Engineer: The target is a bacterial sulfurtransferase: MTATALEIPIEAEVDKEGYLIEPADWNEDIARAMAEDEGIELEPDHWKVFGFMRQYYADHGIAADARFVIKYLANELGYGKAAKARLFELFPYGYVKQACRLAGMKRPRAWSTG

The starting minibinder is: QSPMAIALAKMLAELEASRDILKRRKAEQEKKAAGSPTGRLKARIYGVQLRIVEELIKIVRALQ

Modelled complex:
């Protein structure tokens, strides 16, 4: 990281629920800031989950359902039957509110008035 | 005359300049934070960056 990079103002915006307006604006500094607000101490598993979710979004144009992240934890990270418990451990206040938001996904449409 | 001492002093000066910029930007966003989720996010981001820079300053000073 150079002094020039640190001198560039942050351009990212969030909606009033705290979700990124544009997922492409996401970076690790944003994730760290949101995690701090949530009281989450980011571990290697958090970063692996964010990477999976962001790749899923790149591939499918929509945010991963929690079941896909549970499968990822179970199969790729070796948690097996403990994967669901591990997901709650990583994001204690909810997959959408914490995992989706910290991974830079837009707010899910289900929370609109429709 | 030591090339290492010159490099460390230059690094320290650059880190201190970055720290000052980050402090100013953080304070500016904190003034907006009550009515602005974007302002709260930016203040937090600058705060994280500031803590990283402050740790780097400690490391460089210890090497001098």

Analyst: All structures and binding outcomes here are computed predictions, with no measurements behind them.

Engineer: The first variant is L41I+I45W+Q49Y, in the binder's second helix. Leu41 rests against target Met34, Ile45 against target Ile10, Asp29, Ile30 and Ala33, and Gln49 hydrogen-bonds to target Asp29. Would these mutations likely compromise the binder's hold?

Analyst: Yes, severely, by prediction. No reliable bound arrangement emerges, and the loss cannot be assigned to any one mutation. The start remains the running best.

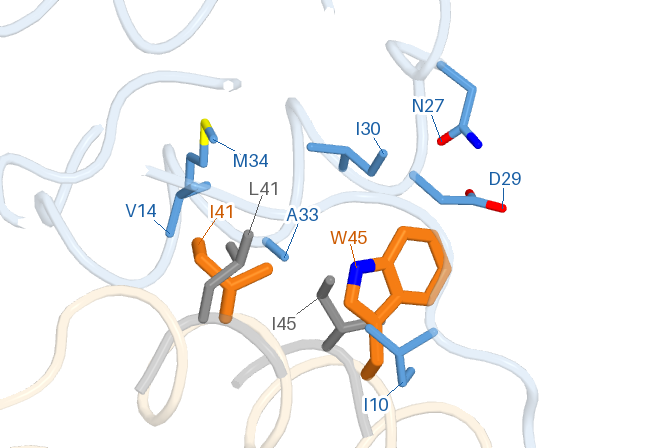
I45W and L41I near target Ile10, Ile30 and Met34, with old side chains gray, new ones orange and target residues blue. Dashes in these pictures mark polar contacts in a single prediction; the description keeps to bonds found in a majority of the models.

Engineer: Q49V alone replaces the glutamine bonded to target Asp29. Is this variant a stronger binder?

Analyst: No, it's predicted to be weaker, and its placement is uncertain. Valine's side chain cannot hydrogen-bond and suits a helix less well, either of which may contribute.

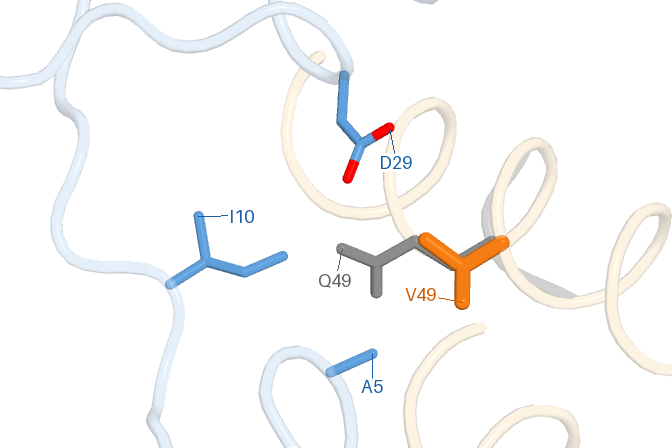
Q49V with target Ala5, Ile10 and Asp29.

Engineer: Binder Thr38 touches target Glu13 and bonds to the Val14 backbone, Ile45 sits against the target's Ile10 patch, and Val48 grazes target Arg32, Ala33 and Glu36. If the running best acquires T38F+I45D+V48F, which direction would binding move?

Analyst: Sharply downward, the predictions say, with no trustworthy pose. Putting a charge on a largely hydrophobic patch beside target Asp29 could be costly, but either phenylalanine might also hurt.

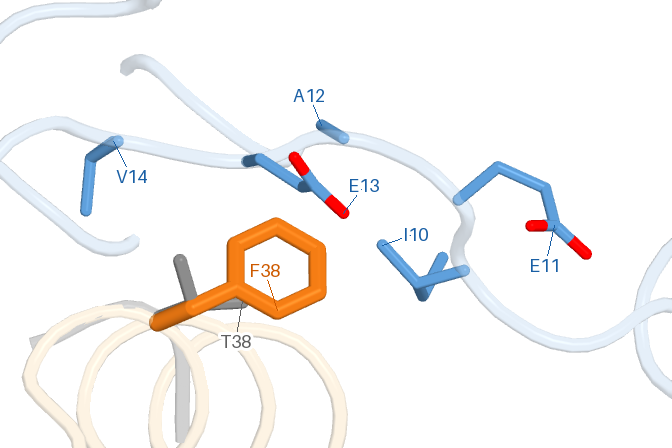
T38F, laid onto the earlier design's pose, with target Ile10 through Val14.

Engineer: I45Y changes only the residue lying against target Ile10, Asp29, Ile30 and Ala33. Would it likely compromise the hold?

Analyst: Unlikely; the modelled hold tightens, and this becomes the running best. Tyr45 keeps the first three contacts and hydrogen-bonds to the backbone of target Ile8, which may explain the gain. Other contacts shift too: binder Leu22, Leu41 and Tyr46 gain packing, while hydrogen bonds from binder Lys42 and Gln49 disappear.

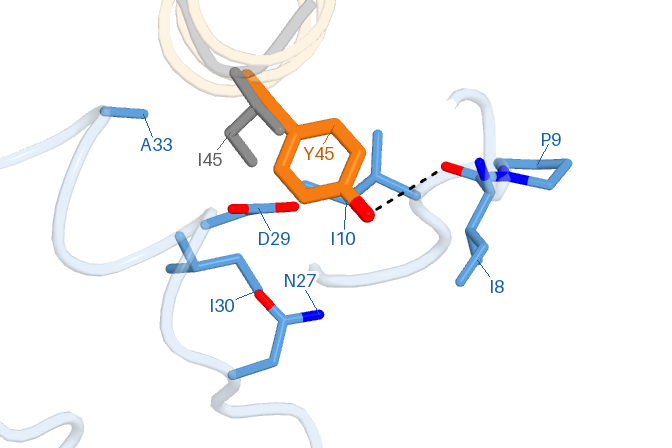
I45Y with target Ile8, Ile10, Asp29, Ile30 and Ala33.

Engineer: Next is L22I+Y45V+I52R. Leu22, in the binder's first helix, touches target Glu7, Tyr45 has that backbone bond, and Ile52 has no lasting contact. Is this a stronger binder?

Analyst: Yes, it's predicted to be far stronger, and all three mutations carry forward. Ile22 meets target Leu6, Val45 fits against target Ile10, Asp29, Ile30 and Ala33, and Arg52 forms a salt bridge with target Asp29, despite the like charge of target Arg32 nearby. Binder Lys42 also regains its bond to the target's Ile10 backbone. Compact packing plus a new charge pair plausibly helps, though no mutation is isolated.

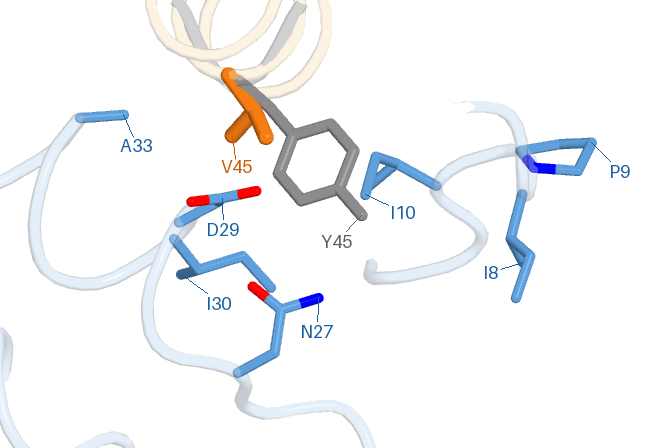
Y45V with target Ile8, Ile10, Asp29, Ile30 and Ala33.

Engineer: Ala17, in the binder's first helix, has no regular partner on the target. With A17I, which way would binding move?

Analyst: Probably nowhere; the prediction stays flat. Ile17 only brushes target Glu7, presumably burying too little surface to matter, and the running best is unchanged.

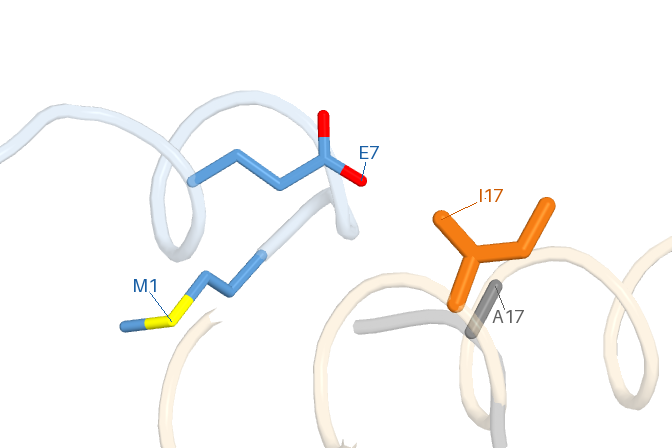
A17I with target Met1 and Glu7.

Engineer: Would A17E, putting an acid in place of that same unengaged alanine, compromise the hold?

Analyst: Unlikely; the computed hold stays about the same. Glu17 finds no stable partner, and binder Ile21 loses its contact with target Glu7 at no evident cost. This part of the helix seems peripheral.

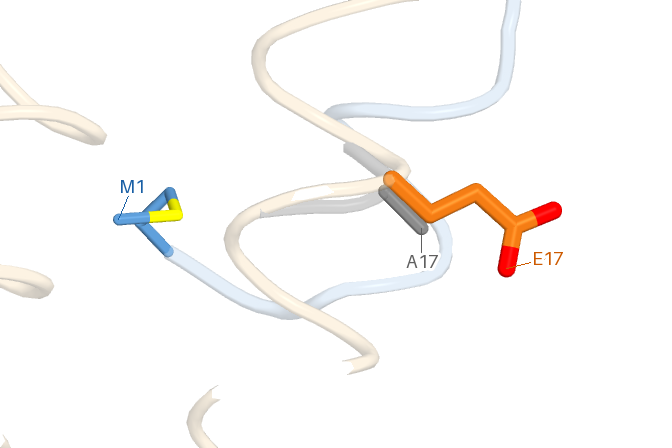
A17E with target Met1.

Engineer: Binder Lys42 bonds to the backbone of target Ile10 and lies along Ile10 and Glu11. Is the K42Q variant a stronger binder?

Analyst: No, it's predicted to be much weaker. The binder adopts a different pose, with Gln42 bonding to the backbone of target Ala12 and Val14 and touching Glu13 and Val14. A long, positive side chain may be needed to position the helix on this loop, so new hydrogen bonds need not mean improvement. Lys42 stays.

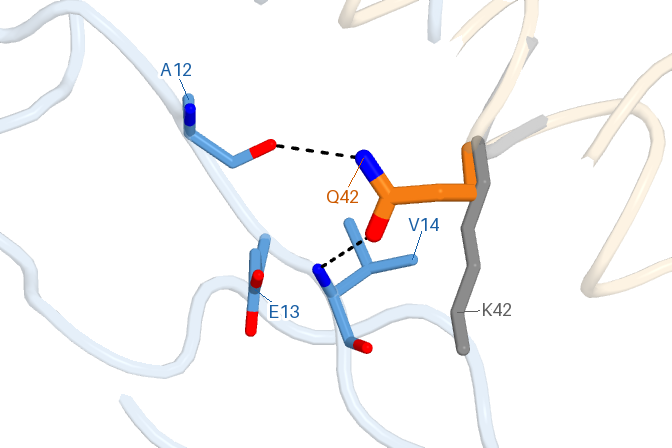
K42Q, with the old binder laid onto the new pose, beside target Ala12, Glu13 and Val14.

Engineer: Binder Ile22 leans on target Leu6. Supposing the running best acquires I22V, where would binding go?

Analyst: It's expected to stay level. The shorter valine only just reaches target Leu6, suggesting that isoleucine's extra packing contributes little.

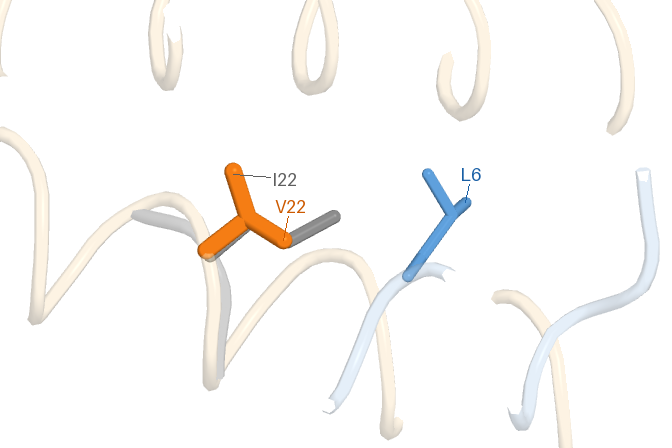
I22V with target Leu6.

Engineer: Binder Arg44 touches target Ala33 and Asp37 and forms salt bridges with Glu36 and Asp37. Would R44N likely loosen the hold?

Analyst: Unlikely; the predicted hold is much the same, although Asn44 loses both bridges and merely skims target Ala33. Surface charge pairs compete with water, which may be why these seem dispensable. The running best keeps Arg44.

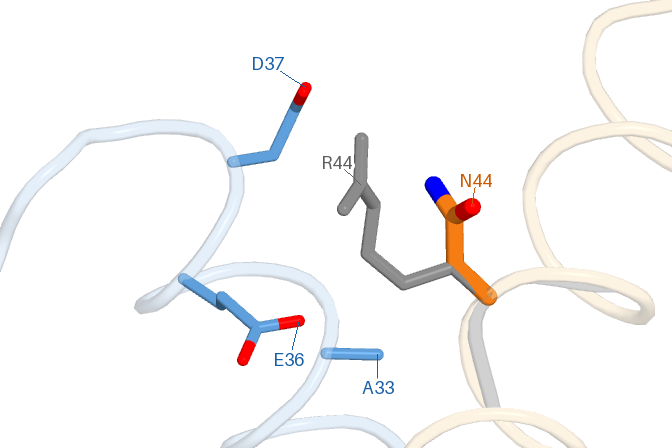
R44N with target Ala33, Glu36 and Asp37.

Engineer: I22L returns leucine to the position where isoleucine contacts target Leu6. Is that variant a stronger binder?

Analyst: Yes, stronger in the predictions, and it becomes the running best. Leu22 makes only glancing contact with target Leu6, so the contacts don't explain the gain. Leucine's greater preference for helices, compared with isoleucine or valine, is one possibility.

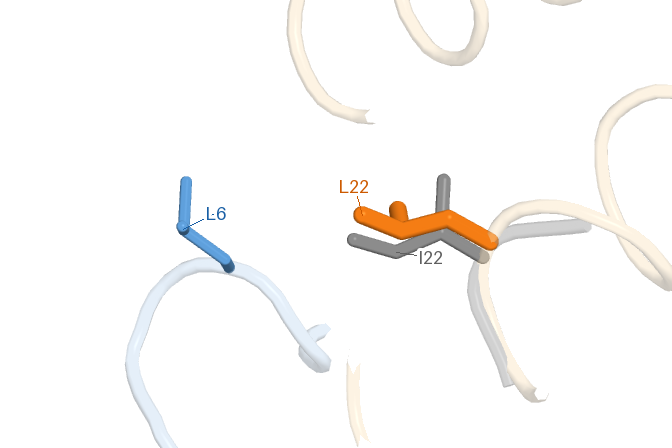
I22L with target Leu6.

Engineer: Binder Ala17 still lacks a steady contact. If the running best takes on A17R, which direction would binding move?

Analyst: Probably neither; computed binding is level. Arg17 does form a salt bridge with target Glu7, but a pair at the rim may repay little more than the cost of restraining a flexible side chain. Ala17 stays.

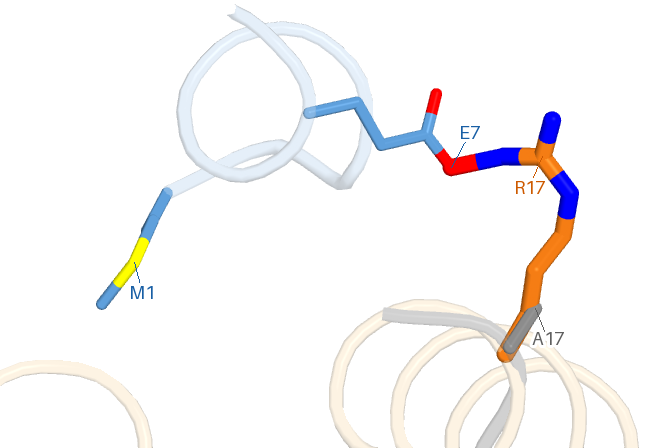
A17R with target Met1 and Glu7.

Engineer: In the binder, Glu14 has no settled contact, Lys42 grips the target loop at Ile10 and Glu11, and Arg44 now pairs with target Asp37. Would E14D+K42R+R44K compromise the hold?

Analyst: Unlikely; the modelled hold is about equal, so the running best stands. Asp14 grazes target Met1 and Thr2, Arg42 bonds to the backbone of target Ile10, Glu11 and Ala12, and Lys44 keeps the bridge to target Asp37. Each swap preserves charge, which probably helps explain the tolerance.

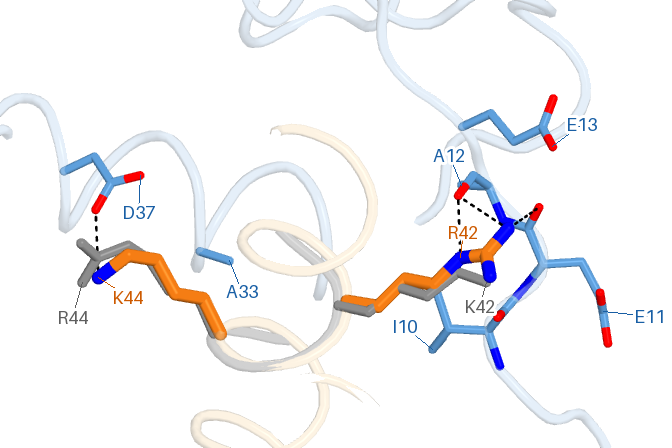
K42R and R44K with target Ile10, Glu11, Ala12 and Asp37.

Engineer: Asp20, in the binder's first helix, makes no sustained contact with the target. Does the D20S variant bind more strongly?

Analyst: No, it's predicted to bind about as well. Ser20 doesn't engage the target either, so removing this charge seems to matter little.

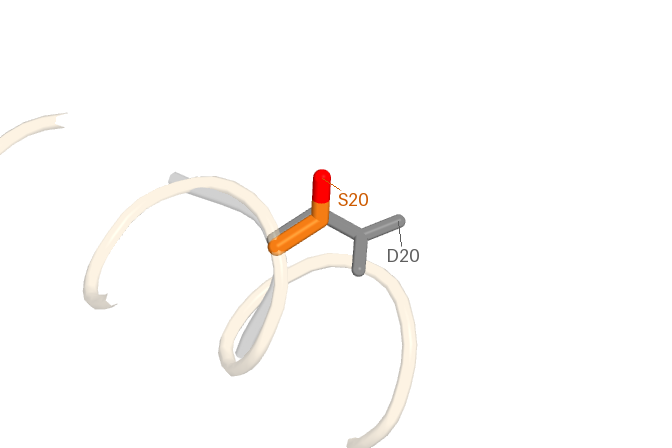
D20S, with no target residue near enough to be drawn.

Engineer: Binder Ala13 also has no consistent partner. Which way would A13L move binding?

Analyst: Probably nowhere, going by the prediction. Leu13 likewise finds no partner, so its added hydrophobic surface apparently goes unused.

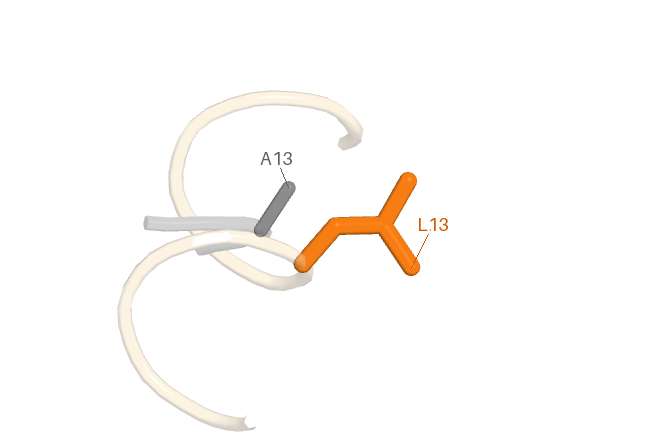
A13L, with no target residue within drawing range.

Engineer: Binder Ile21 touches target Glu7, Arg25 bonds to that residue's backbone and lies against it and target Pro9, and Val45 covers the target's Ile10 patch. Would I21H+R25A+V45S compromise the hold?

Analyst: Yes, the predicted hold weakens, and the variant is set aside. His21 hydrogen-bonds to target Glu7, but Ala25 loses contact and Ser45 retains only target Ile10. Binder Lys42 loses its backbone bond, although binder Leu22, Val48 and Gln49 pick up contacts. Losing the arginine or the valine's hydrophobic packing could be responsible, but the effects aren't separable.

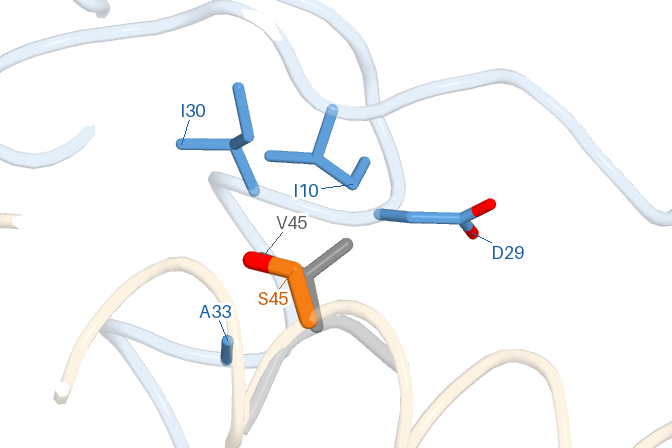
V45S with target Ile10, Asp29, Ile30 and Ala33.

Engineer: I21T alone replaces the isoleucine resting on target Glu7. Is this variant a stronger binder?

Analyst: No, its expected binding is about the same. Thr21 has only faint contact with target Leu6, suggesting that the packing from binder Ile21 is dispensable.

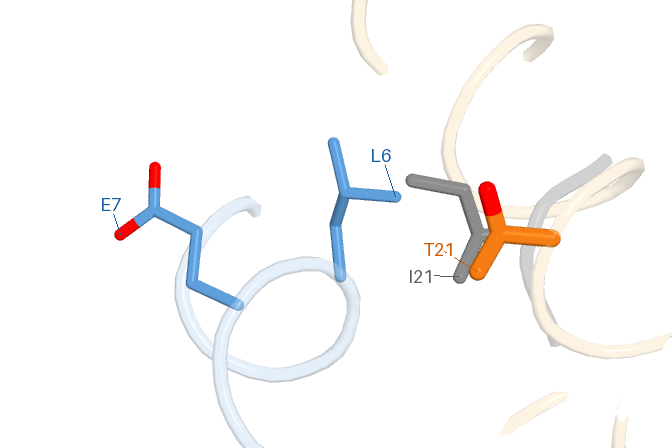
I21T with target Leu6 and Glu7.

Engineer: Which design ranks best overall?

Analyst: The running best after I22L, which differs from the start by I45V+I52R. It is predicted to bind far better than the start, with a confidently modelled interface: QSPMAIALAKMLAELEASRDILKRRKAEQEKKAAGSPTGRLKARVYGVQLRRVEELIKIVRALQ

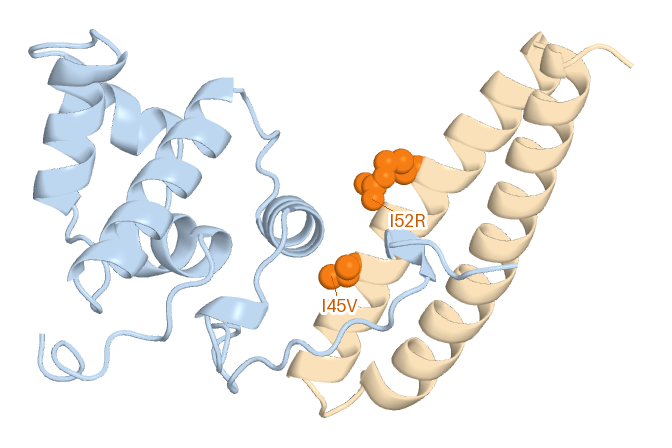
The final complex, with the target pale blue, the binder pale orange and side chains that differ from the start as orange spheres.

Engineer: What does this target want from a binder?

Analyst: The predictions favor a helix spanning the target's Ile10 loop and its helix from Asp29 to Asp37. At binder position 45, they favor a side chain that packs against target Ile10 and Ile30. Tyrosine beats isoleucine, and the best design combines valine with Arg52, which pairs with target Asp29. Binder position 42 suits a long, positive residue that reaches the loop backbone: lysine, or apparently arginine. At 49, glutamine, which bonds to target Asp29, is preferred to valine, and at 22 leucine does best.

Binder Arg25, Thr38 and Tyr46 add bonds to the target backbone, Pro37, Leu41 and Val48 add packing, and Arg51 pairs with target Glu36, though none is tested alone. The substitutions at binder positions 13, 14, 17, 20 and 44, and threonine at 21, make little predicted difference, even when a salt bridge comes or goes. The predictions argue against glutamine at 42 and valine at 49 and, less certainly because other mutations accompany them, against aspartate, serine or tryptophan at 45.